# Designing a minibinder for a Leotiomyceta oxidoreductase

The target is an oxidoreductase from Leotiomyceta, possibly a single domain of it: MLKNTDAEYPPTLIFTSATAALKGSANCASFATGKFAMRALAQSLAREFGPKGIHVNHAIIDGVIDIERTAHYKFDHPEAKIKPEAIADAYWYLHTQPRTCFTNEIDMRPAVEKW

The starting binder has 81 residues: MSKEVKLVLKELRKIVPKLLDAEDDDAEDIGFDYSDDSDGIIARVIYIRRRKGSKRVVVYHIYVYYDDDKLKVLVRRIKRR

Computed backbone of the complex, before any changes:
Amino acid sequence: MLKNTDAEYPPTLIFTSATAALKGSANCASFATGKFAMRALAQSLAREFGPKGIHVNHAIIDGVIDIERTAHYKFDHPEAKIKPEAIADAYWYLHTQPRTCFTNEIDMRPAVEKW
Amino acid sequence: MSKEVKLVLKELRKIVPKLLDAEDDDAEDIGFDYSDDSDGIIARVIYIRRRKGSKRVVVYHIYVYYDDDKLKVLVRRIKRR
């Protein structure tokens, strides 16, 4: 849900890491290497763009997102998938943070996810 | 630094300053409630901007993905229905 406000918020760049739903493939080592590289890139850009007023964040979505494309994934627990609305709410929170307190990284996953 | 990271960095250094310097907001009010409908995405970079006094929120998705073993970057503006 978007807040209705007339406040100015700085631009936000959110690097979204690949989800488990996108990477059920056998090529997990290549996927993991790319994920670490993107994290390092997000950190580097946060340092470069932060002084220019751009909030750079790395958001890890570590679970299956509850959307039509993932309906075929079956889980025993009713809360095993991440609601897309919850991700959108988190992104809005990041966007509305003050310049004095930028969040550089968040990790989002279902509470019941085994890790 | 891998080829993938260098390519993404090169493209973002071109794109982000242009989005920062864009004149008058010609974007529409855009919600954040979306589904990921692209297979093969290894990273999505979301650019969000809202200017003071504007009801408009500009959202771009920058996709990093493999297409037949080639790493590609796609920039997509997100619009309301």

All structures and binding effects here are computational predictions; none was measured experimentally.

## The paired strands and nearby loop

What happens with S38E/I46T, when binder Ser38 grazes target Arg69, and binder Ile46 pairs its backbone with target Ile14 while leaning on Tyr91? Predicted binding is about the same, so the starting design remains the incumbent, the best so far. The pose shifts and Thr46 loses Tyr91, but the backbone pairing, which needs no particular side chain, survives.

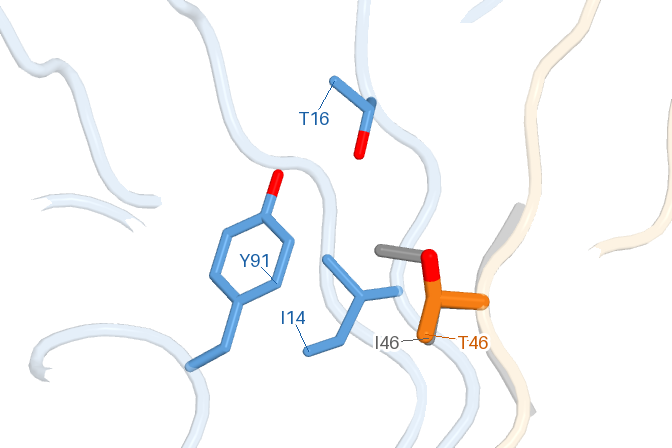
I46T near target Ile14, Thr16 and Tyr91, with the old side chain gray, the new one orange and target residues blue. These views use one predicted model apiece and draw its polar contacts as dashes; the text follows the consensus of the predictions, so the two can differ.

Does G31W/D33E matter, given that neither binder loop residue steadily touches the target? Affinity is expected to change little, and the incumbent stays. Although the pose shifts, neither new side chain finds a lasting partner.

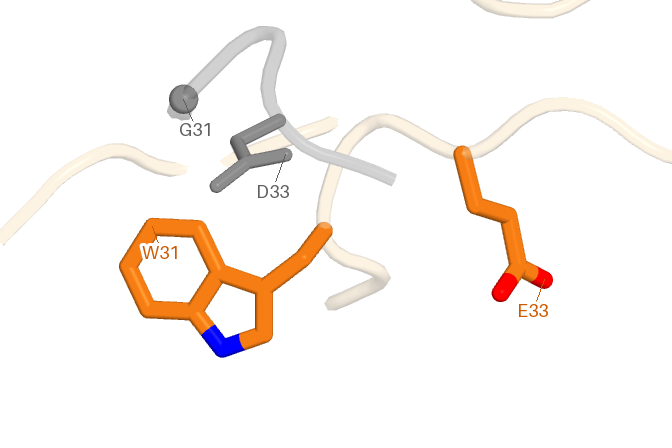
G31W/D33E, with the old binder laid onto the new pose and no target residue close enough to draw.

Binder Val45 rests against target Leu13 and Phe15, so what does trimming it with V45A do? This candidate is predicted to bind more tightly and becomes the incumbent. Ala45 keeps only Phe15, but the pose shifts: binder Leu9 reaches target Ser44, and binder Leu12 reaches target Leu41 and Leu45. The smaller side chain probably lets the binder's helix settle against the target's helix.

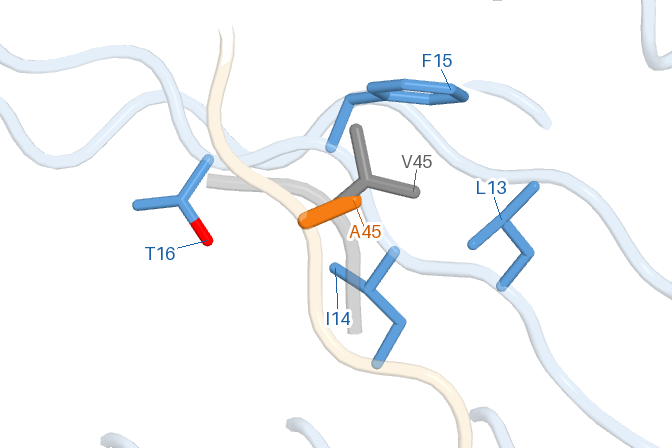
V45A beside target Leu13, Ile14, Phe15 and Thr16.

## The binder's first helix

How does V5I/L20Y/R44L fare, when binder Val5 touches target Ala37 and Leu41, binder Leu20 touches target Pro11, and binder Arg44 pairs with target Thr16? It is predicted to diminish binding and is dropped. Ile5 and Leu44 keep their predecessors' partners, while Tyr20 spreads over the target's N-terminal loop, hydrogen bonding to Asn4 and Thr5. The added contacts do not explain the loss.

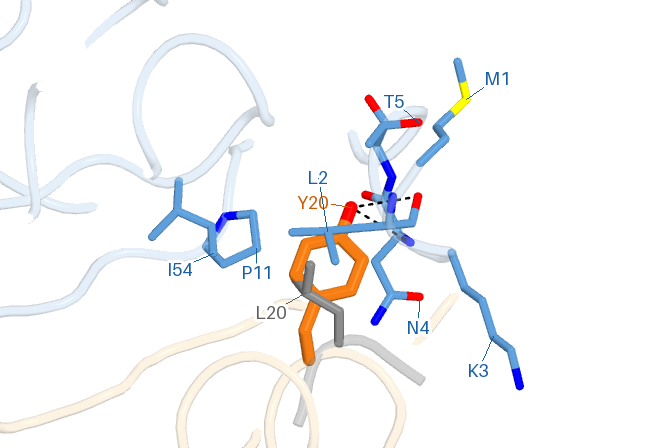
L20Y among target Met1 through Thr5, Pro11 and Ile54.

Can D21E make a difference, when binder Asp21 has no steady partner? Predicted binding is weaker, so the incumbent stands. Glu21 finds no partner either, but the pose shifts and binder Leu9 leaves target Ser44, suggesting an indirect effect.

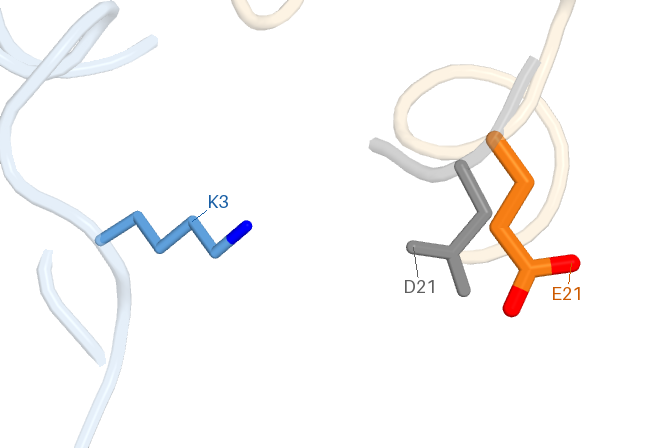
D21E near target Lys3.

## The strand and its flanking loops

What about S35E/D37E/R50Y, where binder Ser35 skims target Arg69, binder Asp37 has no steady contact, and binder Arg50 brushes target Ala7, Glu8 and Tyr9? The candidate is expected to reduce affinity and is set aside. Glu37 replaces residue 35 beside Arg69, and Tyr50 lies against target Thr5, Asp6, Glu8 and Tyr9. A ring may suit this polar loop poorly, though the edits cannot be separated.

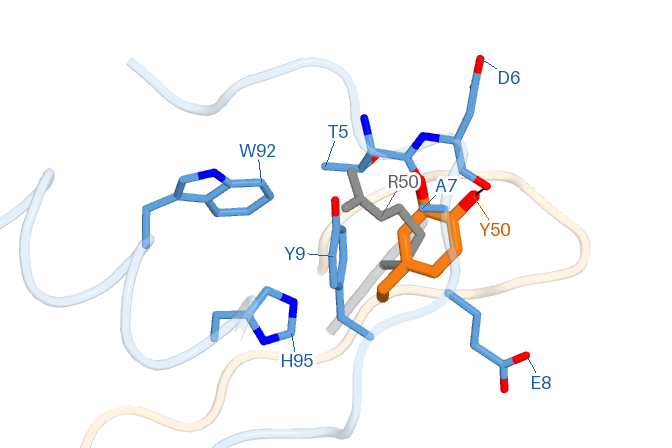
R50Y beside target Thr5 through Tyr9, Trp92 and His95.

Binder Ile42 only grazes target Met38, and binder Ile46 holds target Ile14 and Tyr91; how does I42L/I46T compare? It is predicted to bind more weakly and is not kept. Leu42 gains a backbone hydrogen bond to target Thr33, but Thr46 again loses Tyr91, and giving up that hydrophobic contact may be the cost.

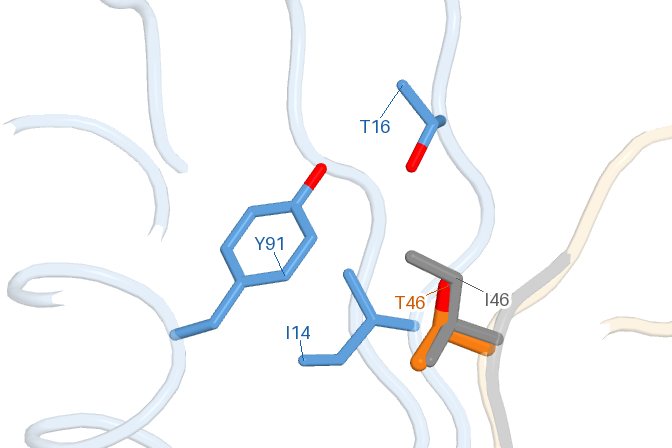
I46T with target Ile14, Thr16 and Tyr91.

What follows from Y47F/R50Q, with binder Tyr47 on target Pro11 and Leu13, and binder Arg50 lightly touching target Ala7 through Tyr9? The pair is predicted to boost binding, making this the incumbent. Phe47 keeps both partners and adds target Thr12, while Gln50 hydrogen bonds to the backbone of target Tyr9. Shedding a hydroxyl plausibly suits the nonpolar patch, and an amide suits exposed backbone, but either edit could be responsible.

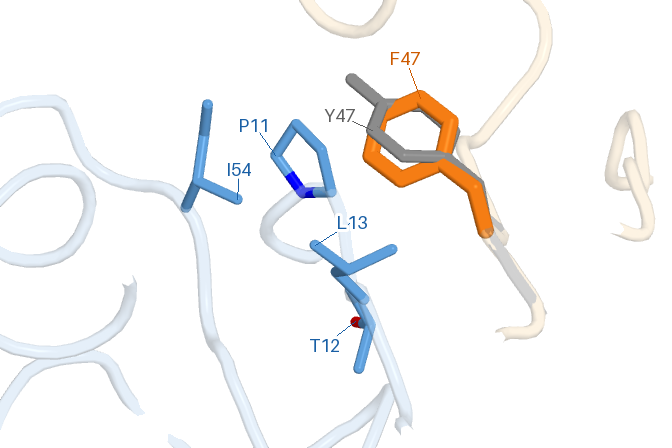
Y47F against target Pro11, Thr12, Leu13 and Ile54.

And I42L/I46T/Q50E, with binder Ile42 still near target Met38, binder Ile46 on target Ile14 and Tyr91, and binder Gln50 bonded to target Tyr9? Predicted binding is stronger, and all three edits enter the incumbent. Leu42 makes only glancing contacts, but Thr46 now retains Tyr91. Glu50 hydrogen bonds with target Asn4 and the backbone of Glu8 and Tyr9, despite the like charge of Glu8. Binder Ile30 also reaches target Trp92, and binder Ala43 reaches target Met38.

Since I42L/I46T alone was unfavorable, Glu50's grip on the loop is a tempting explanation. However, Phe47 has arrived since then, so the comparison does not isolate it.

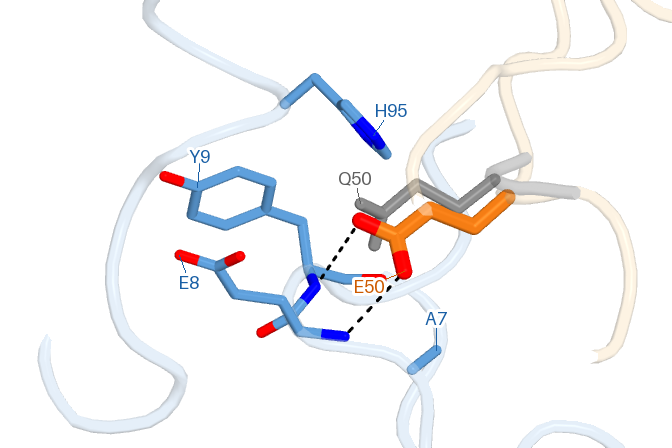
Q50E beside target Ala7, Glu8, Tyr9 and His95.

How do the larger rings of A45F/T46W fare, where binder Ala45 meets target Phe15 and binder Thr46 meets target Ile14 and Tyr91? They are expected to reduce affinity and are discarded. Trp46 keeps the same partners and Phe45 adds target Leu13, Ile14 and Leu45, yet binder Leu12, Ile30 and Ala43 lose target Phe15, Trp92 and Met38, respectively. The bulk may prop the surfaces apart, consistent with the earlier benefit of shrinking position 45.

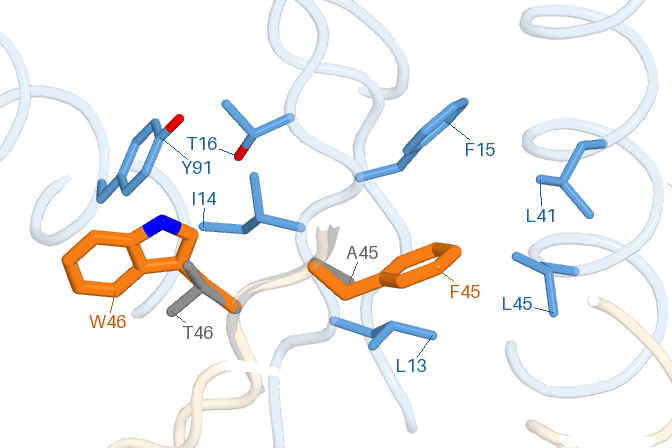
A45F/T46W among target Leu13 through Thr16, Leu41, Leu45 and Tyr91.

What does F47E/I48V do, given that binder Phe47 covers target Pro11 through Leu13, and binder Ile48 pairs with target Thr12 and touches His95? Predicted binding is much weaker, and the incumbent stays. No reliable bound arrangement emerges, so new contacts cannot be read. Putting a charge on a hydrophobic patch is the likelier problem, although Val48 may contribute.

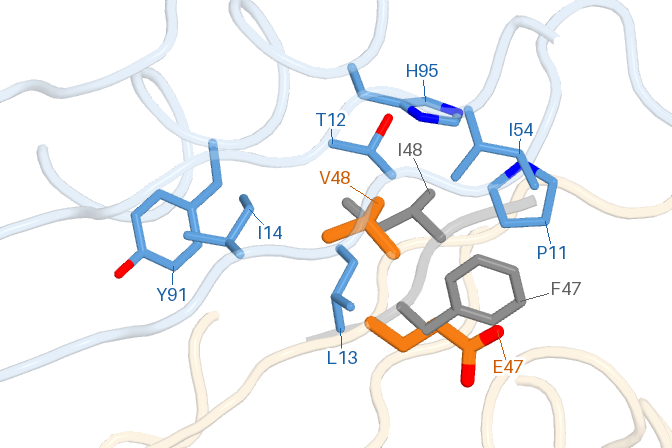
F47E/I48V near target Pro11 through Ile14, Ile54, Tyr91 and His95.

## Around the rim of the interface

Binder Leu20 touches target Leu2 and Pro11, while binder Tyr34 lies on target Thr16 and hydrogen bonds through backbone with Arg69; what comes of L20F/Y34I? This candidate is predicted to bind far more weakly and is dropped. Phe20 adds target Lys3, but Ile34 has no steady partner, and contacts with target Ile87, Tyr91 and Trp92 disappear. Tyr34 may anchor the binder's loop, though both candidates with a ring at position 20 have also lost ground.

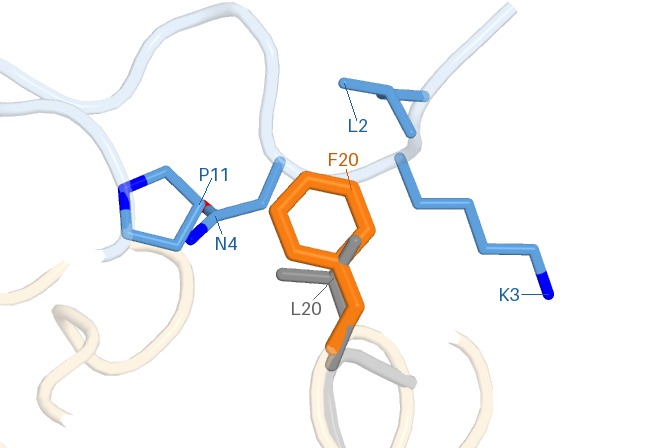
L20F beside target Leu2, Lys3, Asn4 and Pro11.

Where does G31V/F32G/V57L lead, with binder Gly31 free of the target, binder Phe32 on target Ile87, and binder Val57 on target Trp92? It is predicted to diminish binding and is not adopted. Leu57 keeps Trp92, but Val31 and Gly32 have no steady contacts, and binder Ile30 and Thr46 lose target Trp92 and Tyr91. Replacing a ring with flexible glycine probably loosens the loop over this target helix.

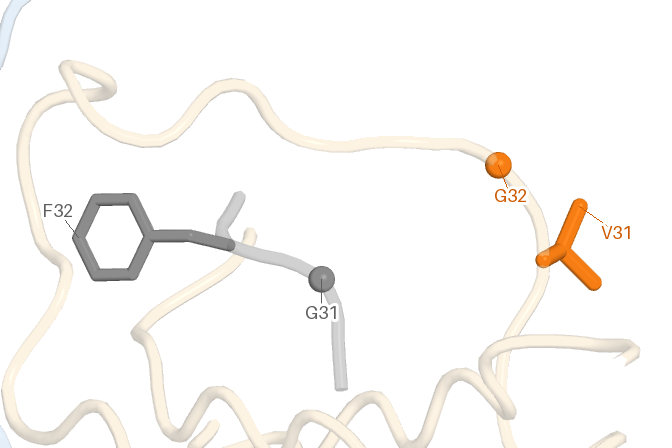
G31V/F32G, with the old binder laid onto the new pose and no target residue near enough to show.

What of R13M/A43S/E50F, when binder Arg13 forms a salt bridge with target Glu48, binder Ala43 touches target Met38, and binder Glu50 bonds to the target's N-terminal loop? Affinity is expected to fall sharply, leaving the incumbent in place. Ser43 keeps Met38, Met13 moves to target Phe49, and Phe50 rests on target Glu8 and Tyr9. The salt bridge and loop hydrogen bonds vanish, and the shifted binder helix loses several contacts. Those polar links probably helped hold the pose, though their shares are unknown.

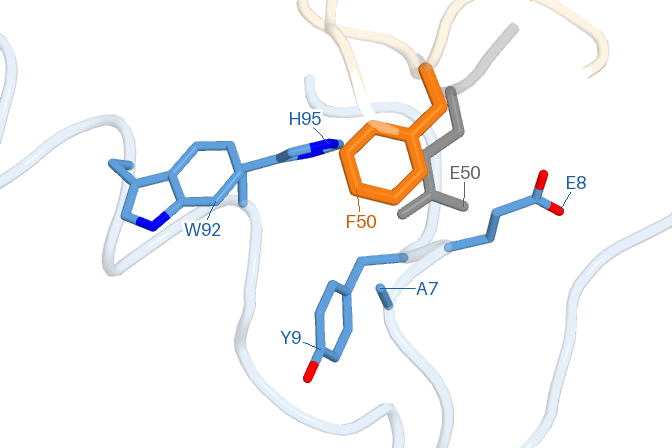
E50F near target Ala7, Glu8, Tyr9, Trp92 and His95.

Does D21G/I41V matter, with binder Asp21 now touching target Lys3 and binder Ile41 skimming target Thr33? Predicted binding is essentially unchanged, and the incumbent is retained. Neither new residue keeps a steady contact, suggesting that these peripheral touches contribute little.

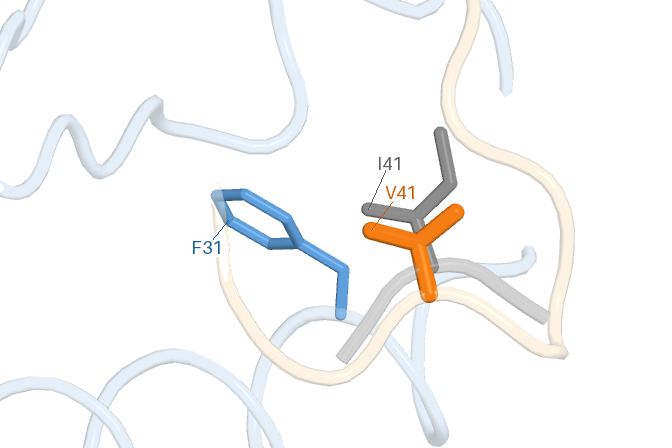
I41V near target Phe31.

Binder Arg49 lies against target Pro11, so what does R49G do? It is predicted to diminish binding greatly and is rejected. Gly49 merely brushes target His95, while binder Ile30, Phe32 and Phe47 lose target Trp92, Ile87 and Thr12, respectively. Glycine removes the side chain and favors strands poorly, so it may unsettle the strand and its neighbors.

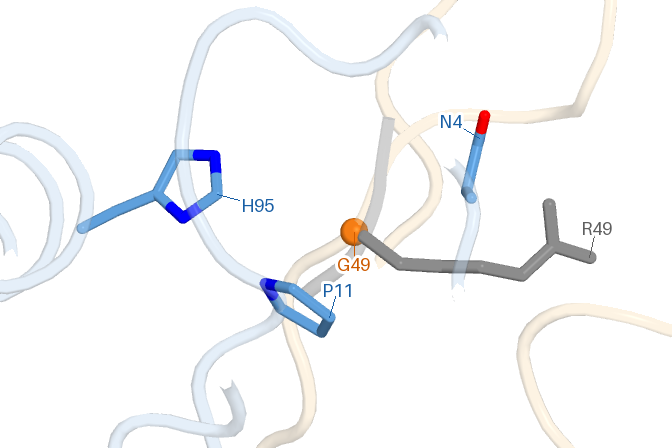
R49G with target Asn4, Pro11 and His95.

How about I62L, when binder Ile62, on the second strand, only grazes target Leu13? The candidate is predicted to bind more weakly, so the incumbent stays. Leu62 has no steady target contact, and binder Ile30 and Phe32 again lose target Trp92 and Ile87. Isoleucine's branching close to the backbone suits strands and may support the binder's shape.

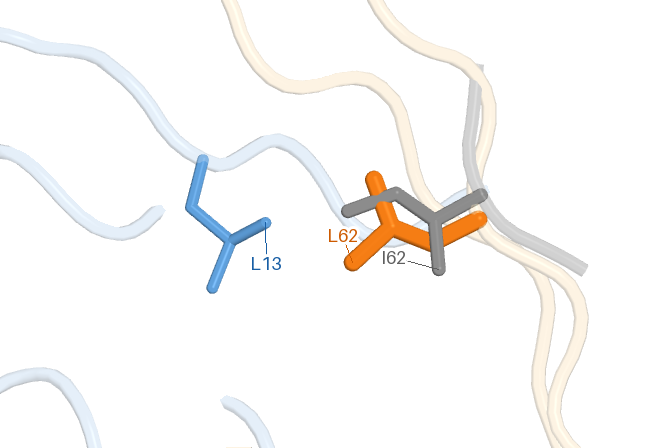
I62L near target Leu13.

## What this target wants

The best design carries I42L/V45A/I46T/Y47F/R50E and is predicted to bind far more tightly than the start, with a confidently modelled interface: MSKEVKLVLKELRKIVPKLLDAEDDDAEDIGFDYSDDSDGILARATFIRERKGSKRVVVYHIYVYYDDDKLKVLVRRIKRR

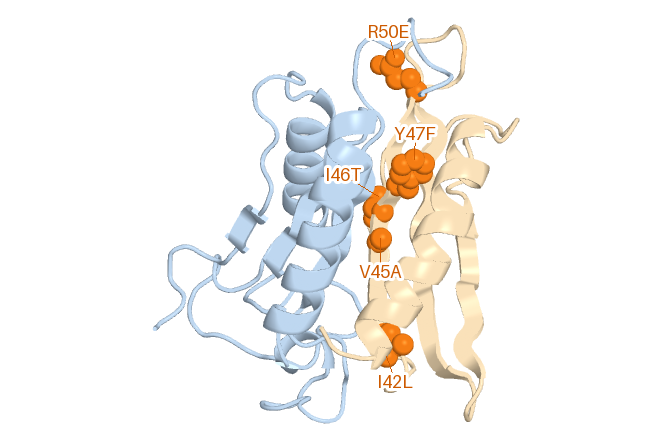
The whole final complex, with the target pale blue, the binder pale orange and side chains that differ from the start as orange spheres.

The predictions favor a binder strand whose positions 44, 46 and 48 pair through backbone with target Thr16, Ile14 and Thr12. Position 45 does best small, as alanine beside target Phe15. They also favor a nonpolar ring at 47 over target Pro11 and Leu13, arginine over glycine at 49, and a polar hydrogen bonder such as glutamate at 50.

On the binder's helix, the favored design sets hydrophobic Val5, Val8, Leu9, Leu12 and Val16 against the target face bearing Leu41, Leu45 and Phe49, with Arg13 opposite target Glu48. Binder Ile30, Phe32 and Val57 cover the target's Ile87 to Trp92 stretch, with Tyr34 at target Thr16 and Ile62 probably lending support.

The predictions argue against glycine at binder position 49, leucine at 62 and lengthening Asp21 to glutamate. Less certainly, because these edits came in groups, they disfavor bulk at 45 and 46, charge at 47, rings at 20 or 50, and removing Arg13, Phe32 or Tyr34. Extra contacts at one residue are no guide unless the rest of the interface stays seated.